Engineer: The target is an RloB domain-containing protein: MRRPQRRRIPQRRRLFVGCEGESERGYGAFLTRLIEDQQLAVHLDLVVLQPGGGDPCGIVELAARRIAQKQKSRGEPYDRKIVLLDADRLGAVPERDQRLFQLSRRENIHLVWQRPCHEATLLHHIDGCERLDPQSTAGALRELRRRWNDYQKGMSANRLAERLDLDAVHRAAAVEQDLAVFLTEIGLVR

The starting minibinder is: QTEKEDEEEENQEMAELLVERLKRLAKQFNDPDATKKERKSLAKIMKRLLKRILSLKKATPGLSKKLLKEIKEIKKIFKEVVKKLNQ

Folding the sequences together gives this model.
Amino acid sequence: MRRPQRRRIPQRRRLFVGCEGESERGYGAFLTRLIEDQQLAVHLDLVVLQPGGGDPCGIVELAARRIAQKQKSRGEPYDRKIVLLDADRLGAVPERDQRLFQLSRRENIHLVWQRPCHEATLLHHIDGCERLDPQSTAGALRELRRRWNDYQKGMSANRLAERLDLDAVHRAAAVEQDLAVFLTEIGLVR
Amino acid sequence: QTEKEDEEEENQEMAELLVERLKRLAKQFNDPDATKKERKSLAKIMKRLLKRILSLKKATPGLSKKLLKEIKEIKKIFKEVVKKLNQ
């Protein structure tokens, strides 16, 4: 932990945040920094859903197992359960895509679709890039690095905070519908 | 009927995401730098997505009018993709 001591905040809402990889965890940790700065009574339990290589259904299946395990050990449910997903992978295996939506509904897991991928979501945080619409993951990374030349996957919250701030989060929320819902649940938007 | 309404909302969201993905693949297909092998691979994926989208449309009478219009558009887009592959 980069924080010096564990804080005791009774009545913090705890949200499960499923992260496909280190990039999403880093973004979640950056949001945690903003939550603390805004003194919001929310805790993001960031869970990396790896080893990777799974399809979106596999990611949500792992999330459901981790949620059940953590709720059992903690003795109480999460207030909200969220999983960040890349939209670029949906539709490849129709049977598993249907199972994905059935499972998310059954387990009350809110899906935050990144279109087409996480780097496109990050790109929409950059001033003047809100309307950019990269058509592929490679395209999204290229556009992002053009404006953020030392960007690397899995950046820490401190490195993300060098470029992103609350204003950037508000910009992204204006064009990222699923993300905006999540950010509203946190209280960082609106 | 809450379960039926949930299923229709899920199908609406899924179809929207698939339509968006198909449109992105079509733009990749039309990229001047795309190779013939890449274009064939893209078209194969687009065909699977279109089949799935049409199945969702058939199963879901309550799809939005905007989505129904977009489905008509992607059918035309894929017809042009097939035409270009046959040249």
């Amino acid at each position: 932990m980069r924080r010096p001591q564990r804080r005791r905040i009774p009545q913090r809402r705890r949200l499960f945040v499923g992260c496909e990889g280190e990039s999403e965890r880093g973004y979640g940790a950056f949001l945690t920094r903003l939550i603390e700065d805004q003194q919001l009574a929310v805790h993001l339990d960031l869970v990396v859903l790896q080893p990777g290589g799974g399809d979106p259904c596999g990611i949500v299946e792992l999330a459901a197992r981790r949620i059940a395990q953590k709720q059992k050990s903690r003795g109480e449910p999460y207030d909200r359960k969220i999983v960040l997903l890349d939209a670029d992978r949906l539709g490849a295996v129709p049977e598993r895509d249907q199972r994905l939506f059935q499972l998310s509904r059954r387990e009350n897991i809110h899906l935050v679709w990144q279109r087409p991928c996480h780097e496109a979501t990050l790109l929409h945080h950059i001033d003047g890039c809100e309307r950019l619409d990269p058509q592929s993951t490679a395209g999204a990374l290229r556009e992002l690095r053009r404006r953020w030349n030392d960007y690397q996957k899995g950046m820490s919250a401190n490195r993300l905070a060098e470029r992103l701030d609350l204003d950037a989060v508000h910009r992204a929320a204006a064009v990222e519908q699923d993300l905006a819902v999540f950010l509203t649940e946190i209280g960082l938007v609106r | 009927q809450t379960e039926k309404e949930d299923e229709e909302e899920e199908n609406q969201e899924m179809a929207e995401l698939l339509v968006e993905r198909l449109k992105r693949l079509a733009k990749q297909f039309n990229d001047p730098d795309a190779t013939k092998k890449e274009r064939k691979s893209l078209a194969k994926i687009m065909k699977r997505l279109l089949k799935r989208i049409l199945s969702l449309k058939k199963a879901t009478p309550g799809l939005s009018k905007k989505l129904l219009k977009e489905i008509k558009e992607i059918k035309k887009i894929f017809k042009e993709v097939v035409k270009k592959l046959n040249q």

Analyst: Every structure and outcome here is computed, not measured.

Engineer: Is p.Glu20Asn, in the binder's first helix, better, worse or a tie?

Analyst: The starting design has no reliable placement on the target, so Glu20 has no contacts to cite. The prediction is worse. The candidate's placement is also uncertain, leaving the decline unexplained.

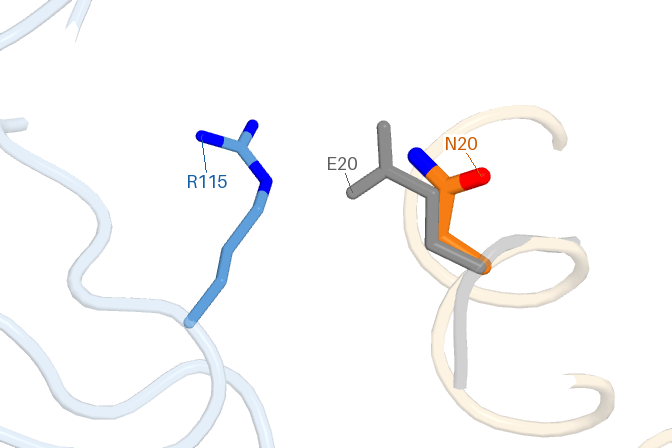
Binder mutation p.Glu20Asn is shown with target Arg115, with the old side chain gray, the new one orange and target residues blue. In every panel, a dashed line is a polar contact in that particular model; some don't hold up in repeat predictions, and the text doesn't count them.

Engineer: Does p.Arg52Tyr, in the second helix, reduce binding?

Analyst: Arg52 likewise has no dependable contacts. No, predicted binding rises sharply, and this becomes the working design. Tyr52 rests against target Gly91 and Pro94 and hydrogen-bonds to Asp97. A flat ring with a polar tip may anchor the binder there.

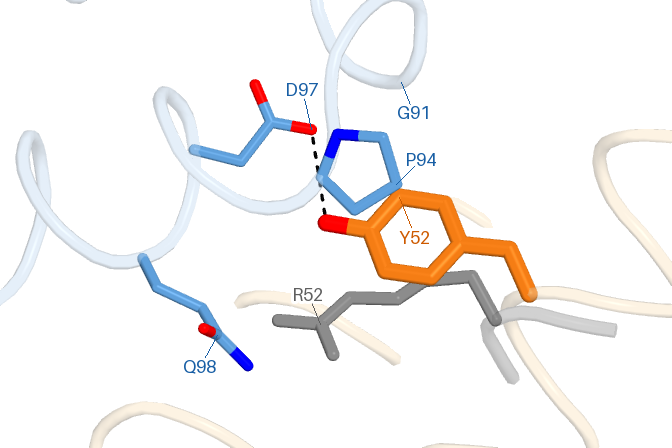
Mutation p.Arg52Tyr is shown with target Gly91, Pro94, Asp97 and Gln98.

Engineer: Would dropping p.Leu17Met, in the first helix, mean missing a better binder?

Analyst: Leu17 touches target Leu90, Phe101 and Trp113. No, drop it; predicted binding falls steeply, and the placement becomes uncertain. This hydrophobic patch may prefer branched leucine to the more flexible methionine.

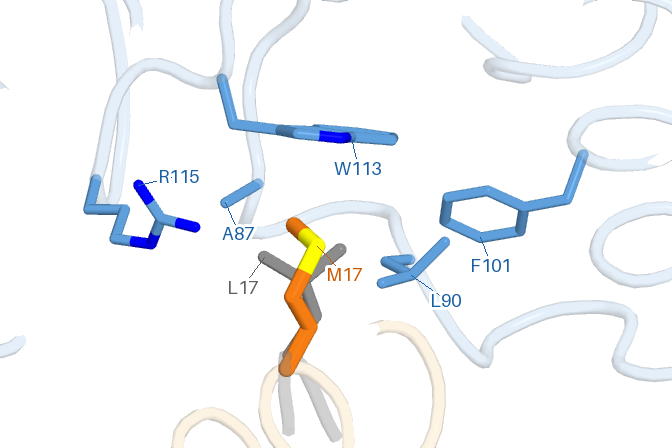
Mutation p.Leu17Met is shown with target Leu90, Phe101 and Trp113.

Engineer: How would you tag p.Leu49Gln: better, worse or tie?

Analyst: Leu49, in the second helix, lies against target Gly91. Far worse, by prediction, with no settled binding position. A polar amide is probably costly to bury against that loop.

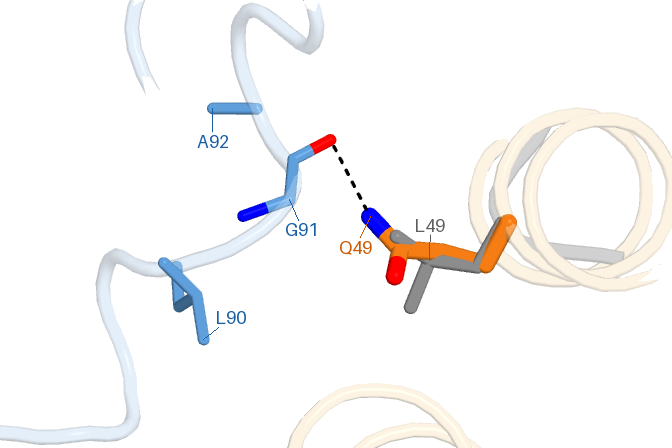
Mutation p.Leu49Gln is shown with target Leu90, Gly91 and Ala92.

Engineer: Does p.Tyr52Trp weaken binding?

Analyst: Tyr52 meets target Gly91 and Pro94 and bonds to Asp97. Yes, predicted binding drops greatly. Tryptophan touches target Pro94 and Gln98 but loses Gly91 and the hydrogen bond, while binder Arg24 leaves target Pro116. The larger ring, lacking a hydroxyl, may shift the binder.

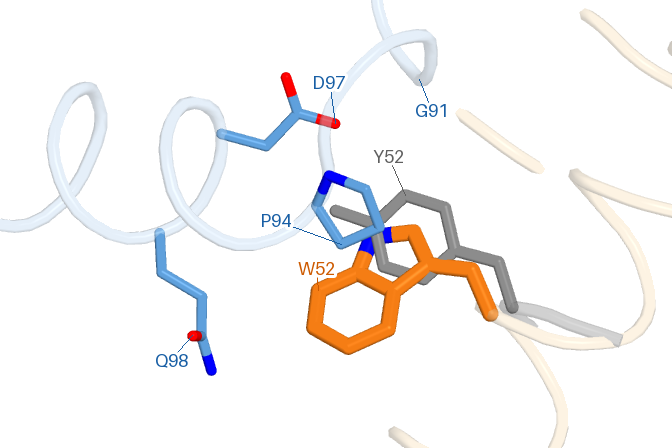
Mutation p.Tyr52Trp is shown with target Gly91, Pro94, Asp97 and Gln98.

Engineer: If I skip p.Arg24Val, do I miss an improvement?

Analyst: Arg24, in the first helix, lies along target Pro116 and Gln135. No, expected binding is much weaker, and the binder has no clear placement. Valine is probably too short to reach those loops, and it suits helices less well.

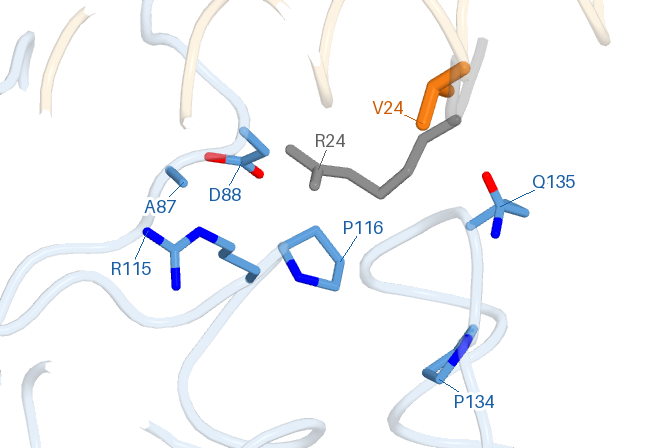
Mutation p.Arg24Val is shown with target Asp88, Pro116 and Gln135.

Engineer: Better, worse or tie for p.Leu56Phe?

Analyst: Leu56, in the second helix, only grazes target Gln98. The prediction is far worse, with no trustworthy arrangement. So light a contact hardly explains that, though the ring might crowd its neighbors.

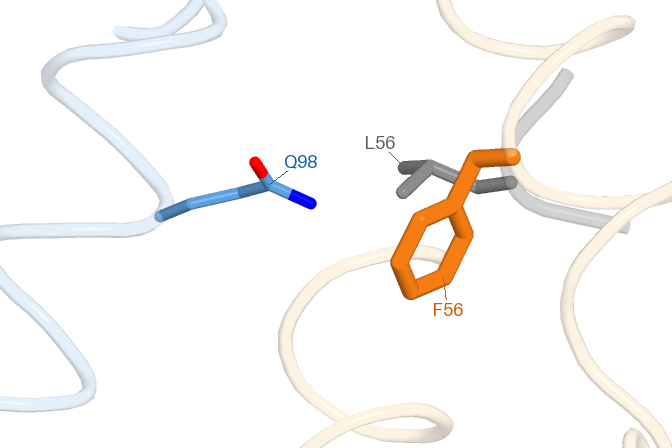
Mutation p.Leu56Phe is shown with target Gln98.

Engineer: Does p.Arg24Phe reduce binding?

Analyst: This again replaces the arginine against target Pro116 and Gln135. Yes, computed binding falls heavily, and the placement is unresolved. Bulk alone apparently cannot replace arginine's flexible reach and positive charge.

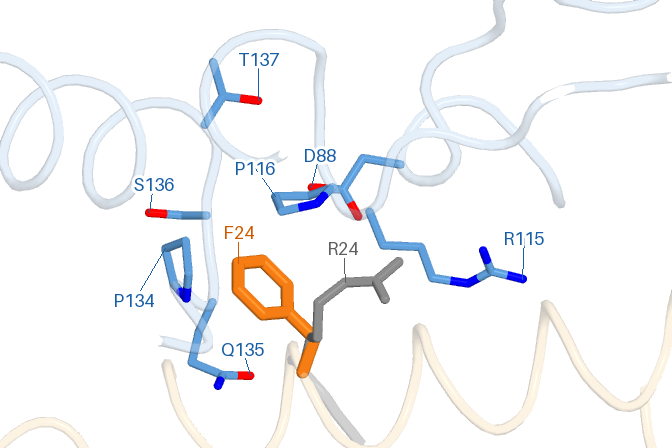
Mutation p.Arg24Phe is overlaid on the working design's pose, with target Asp88, Pro116 and Gln135.

Engineer: I'm tempted to drop p.Arg21Tyr. Would I lose a better binder?

Analyst: Arg21, in the first helix, touches target Asp88 and hydrogen-bonds to the backbone of Asp88 and Leu90. No, predicted binding is far poorer, without a reliable pose. Tyrosine probably cannot bridge backbone carbonyls as arginine's forked tip can.

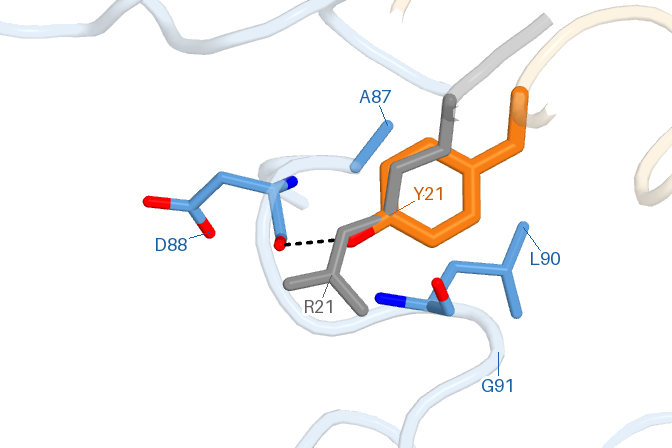
Mutation p.Arg21Tyr is shown with target Ala87, Asp88, Leu90 and Gly91.

Engineer: Which tag fits p.Glu20Ile: better, worse or tie?

Analyst: In the working design, Glu20 forms a salt bridge with target Arg115. Far worse is the prediction, and the placement turns doubtful. Losing that charge pair is a plausible cause, though it cannot be confirmed for the earlier asparagine candidate.

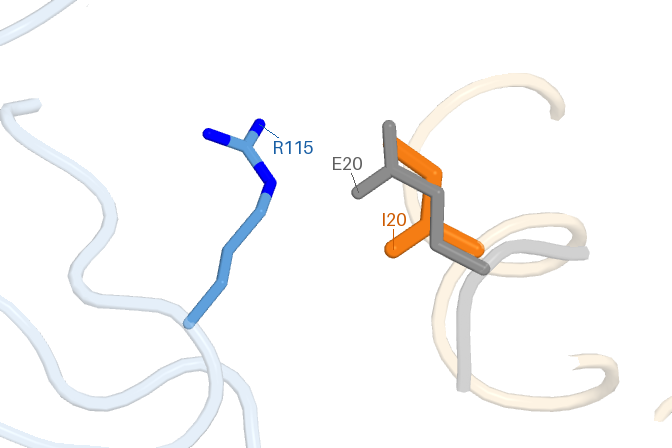
Mutation p.Glu20Ile is shown with target Arg115.

Engineer: Does p.Glu10Ile lower binding?

Analyst: Glu10, in the first helix, touches target Phe101, Gln102 and Arg105, forming a salt bridge with the last. No, predicted binding increases greatly, and the mutation joins Tyr52 in the working design. Ile10 keeps the same neighbors without the bridge, while binder Asp6 eases away from target Arg105. Removing a carboxylate from beside Phe101 may outweigh those losses.

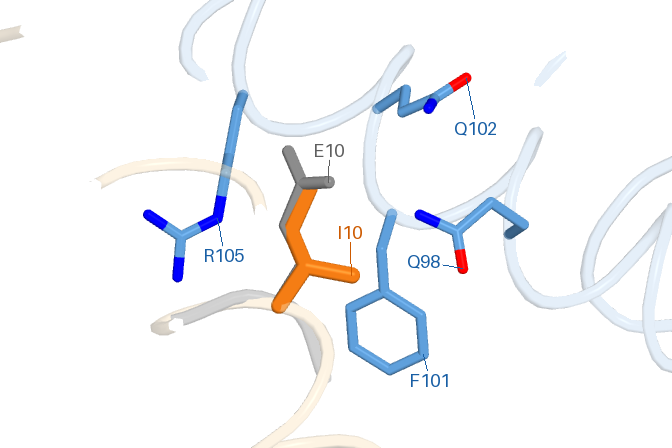
Mutation p.Glu10Ile is shown with target Gln98, Phe101, Gln102 and Arg105.

Engineer: Would discarding the candidate with both p.Asp6Ile and p.Met14Ile cost me a better binder?

Analyst: Both sit in the first helix, where Asp6 brushes target Arg105 and Met14 contacts target Asp97, Gln98 and Phe101. Yes, keep it; predicted binding improves, and both enter the working design. Each isoleucine retains its predecessor's contacts, and binder Asn11 gains a hydrogen bond to target Gln98. The helix may seat better, but neither mutation can be credited alone.

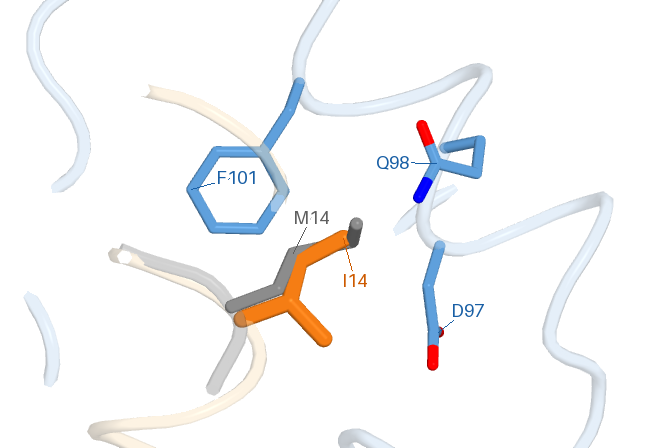
Mutation p.Met14Ile is shown with target Asp97, Gln98 and Phe101.

Engineer: Is the reversion p.Tyr52Arg better, worse or a tie?

Analyst: Tyr52 now lies against target Gly91, Pro94 and Asp97, still hydrogen-bonded to Asp97. Worse, as modelled. Arginine keeps only Pro94, suggesting that tyrosine's shape and hydroxyl matter more here than a charge opposite to Asp97's.

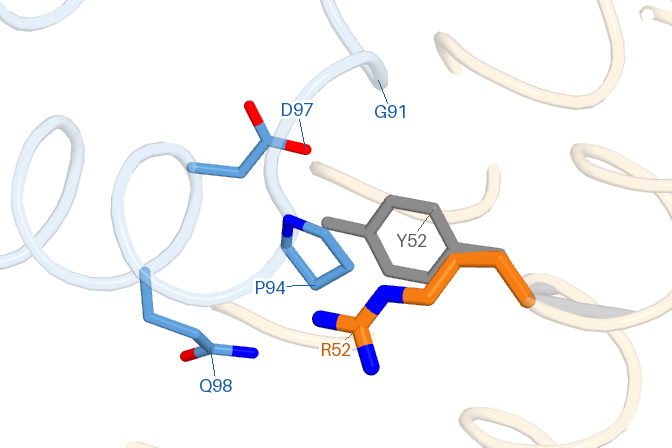
Mutation p.Tyr52Arg is shown with target Gly91, Pro94, Asp97 and Gln98.

Engineer: Does p.Ile10Arg reduce binding?

Analyst: Ile10 touches target Phe101, Gln102 and Arg105. No, predicted binding roughly holds, and the working design keeps isoleucine. Arg10 contacts target Gln98, Phe101 and Gln102, hydrogen-bonding to Gln98. Target Arg105 loses its salt bridge with binder Glu13 but gains a hydrogen bond with binder Gln1 and packing from Ile6. These trades may cancel, and the tie suggests that the earlier gain owed more to removing glutamate than to isoleucine itself.

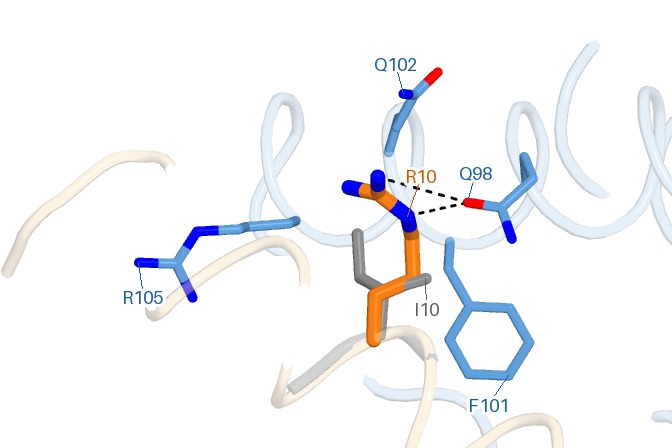
Mutation p.Ile10Arg is shown with target Gln98, Phe101, Gln102 and Arg105.

Engineer: Would leaving out p.Leu18Phe mean overlooking a better binder?

Analyst: Leu18, in the first helix, rests on target Leu90. No, predicted binding declines sharply. Phe18 reaches target Leu90, Gly91 and Asp97, and binder Leu17 gains target Phe101, but binder Ile14 loses Asp97. Binder Arg24 trades target Pro116 and Gln135 for Arg115 and a salt bridge with Asp133. Despite its added contacts, the ring may wedge the helix out of position.

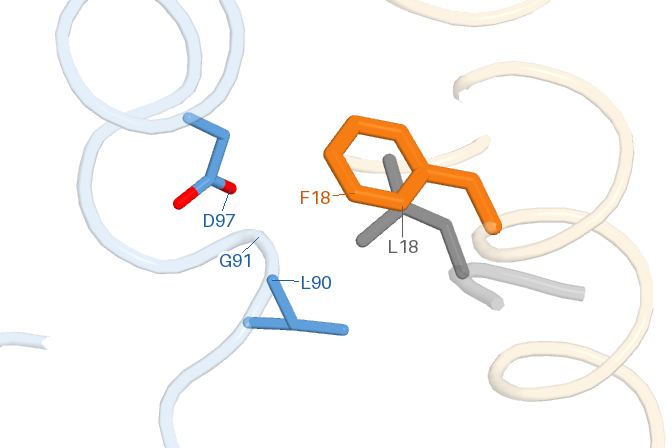
Mutation p.Leu18Phe is shown with target Leu90, Gly91 and Asp97.

Engineer: Tag p.Arg24Glu: better, worse or tie?

Analyst: Arg24 touches target Pro116 and Gln135 and now forms a salt bridge with Asp88. Far worse in the prediction. Glu24 merely skims target Arg115, Pro116 and Gln135. Binder Glu20 loses its packing and bridge with Arg115, and binder Arg21 its bond to target Leu90, although binder Tyr52 gains one to target Pro94's backbone. Repulsion from Asp88 may unsettle this polar network.

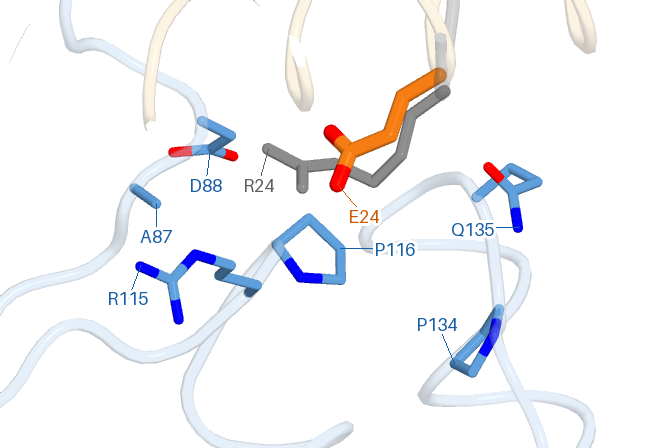
Mutation p.Arg24Glu is shown with target Asp88, Arg115, Pro116 and Gln135.

Engineer: Which design is best overall?

Analyst: The one carrying p.Asp6Ile, p.Glu10Ile, p.Met14Ile and p.Arg52Tyr, with a confidently modelled interface and far better predicted binding than the start: QTEKEIEEEINQEIAELLVERLKRLAKQFNDPDATKKERKSLAKIMKRLLKYILSLKKATPGLSKKLLKEIKEIKKIFKEVVKKLNQ

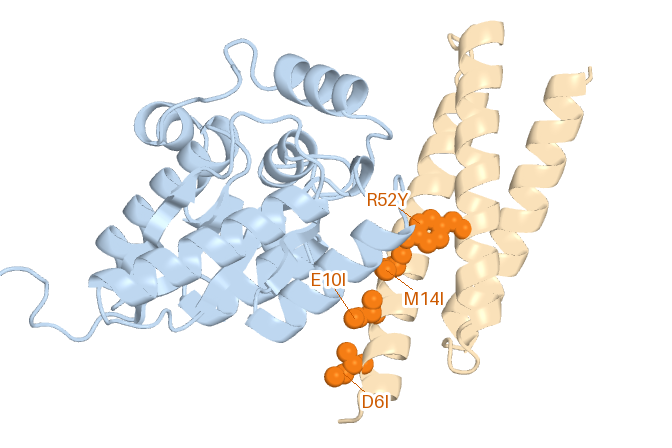
The final complex shows the target in pale blue and the binder in pale orange, with side chains that differ from the start as orange spheres.

Engineer: What does this target want from a binder?

Analyst: The predictions favor a first helix with branched hydrophobic residues, Ile14, Leu17 and Leu18, covering target Leu90, Phe101 and Trp113. Binder position 10 accepts isoleucine or arginine, with glutamate disfavored, while Glu9 and Glu13 pair with target Arg105.

Farther along, they favor charged binder residues: Glu20 for target Arg115, Arg21 for the target backbone at Asp88 and Leu90, and Arg24 for target Asp88, Pro116 and Gln135. On the second helix, they favor Leu49 against target Gly91, and Tyr52 spanning target Gly91, Pro94 and Asp97.

They argue against methionine at binder position 17, larger aromatics at 18, 52 or 56, glutamine at 49, and giving up the charged side chains at 20, 21 and 24.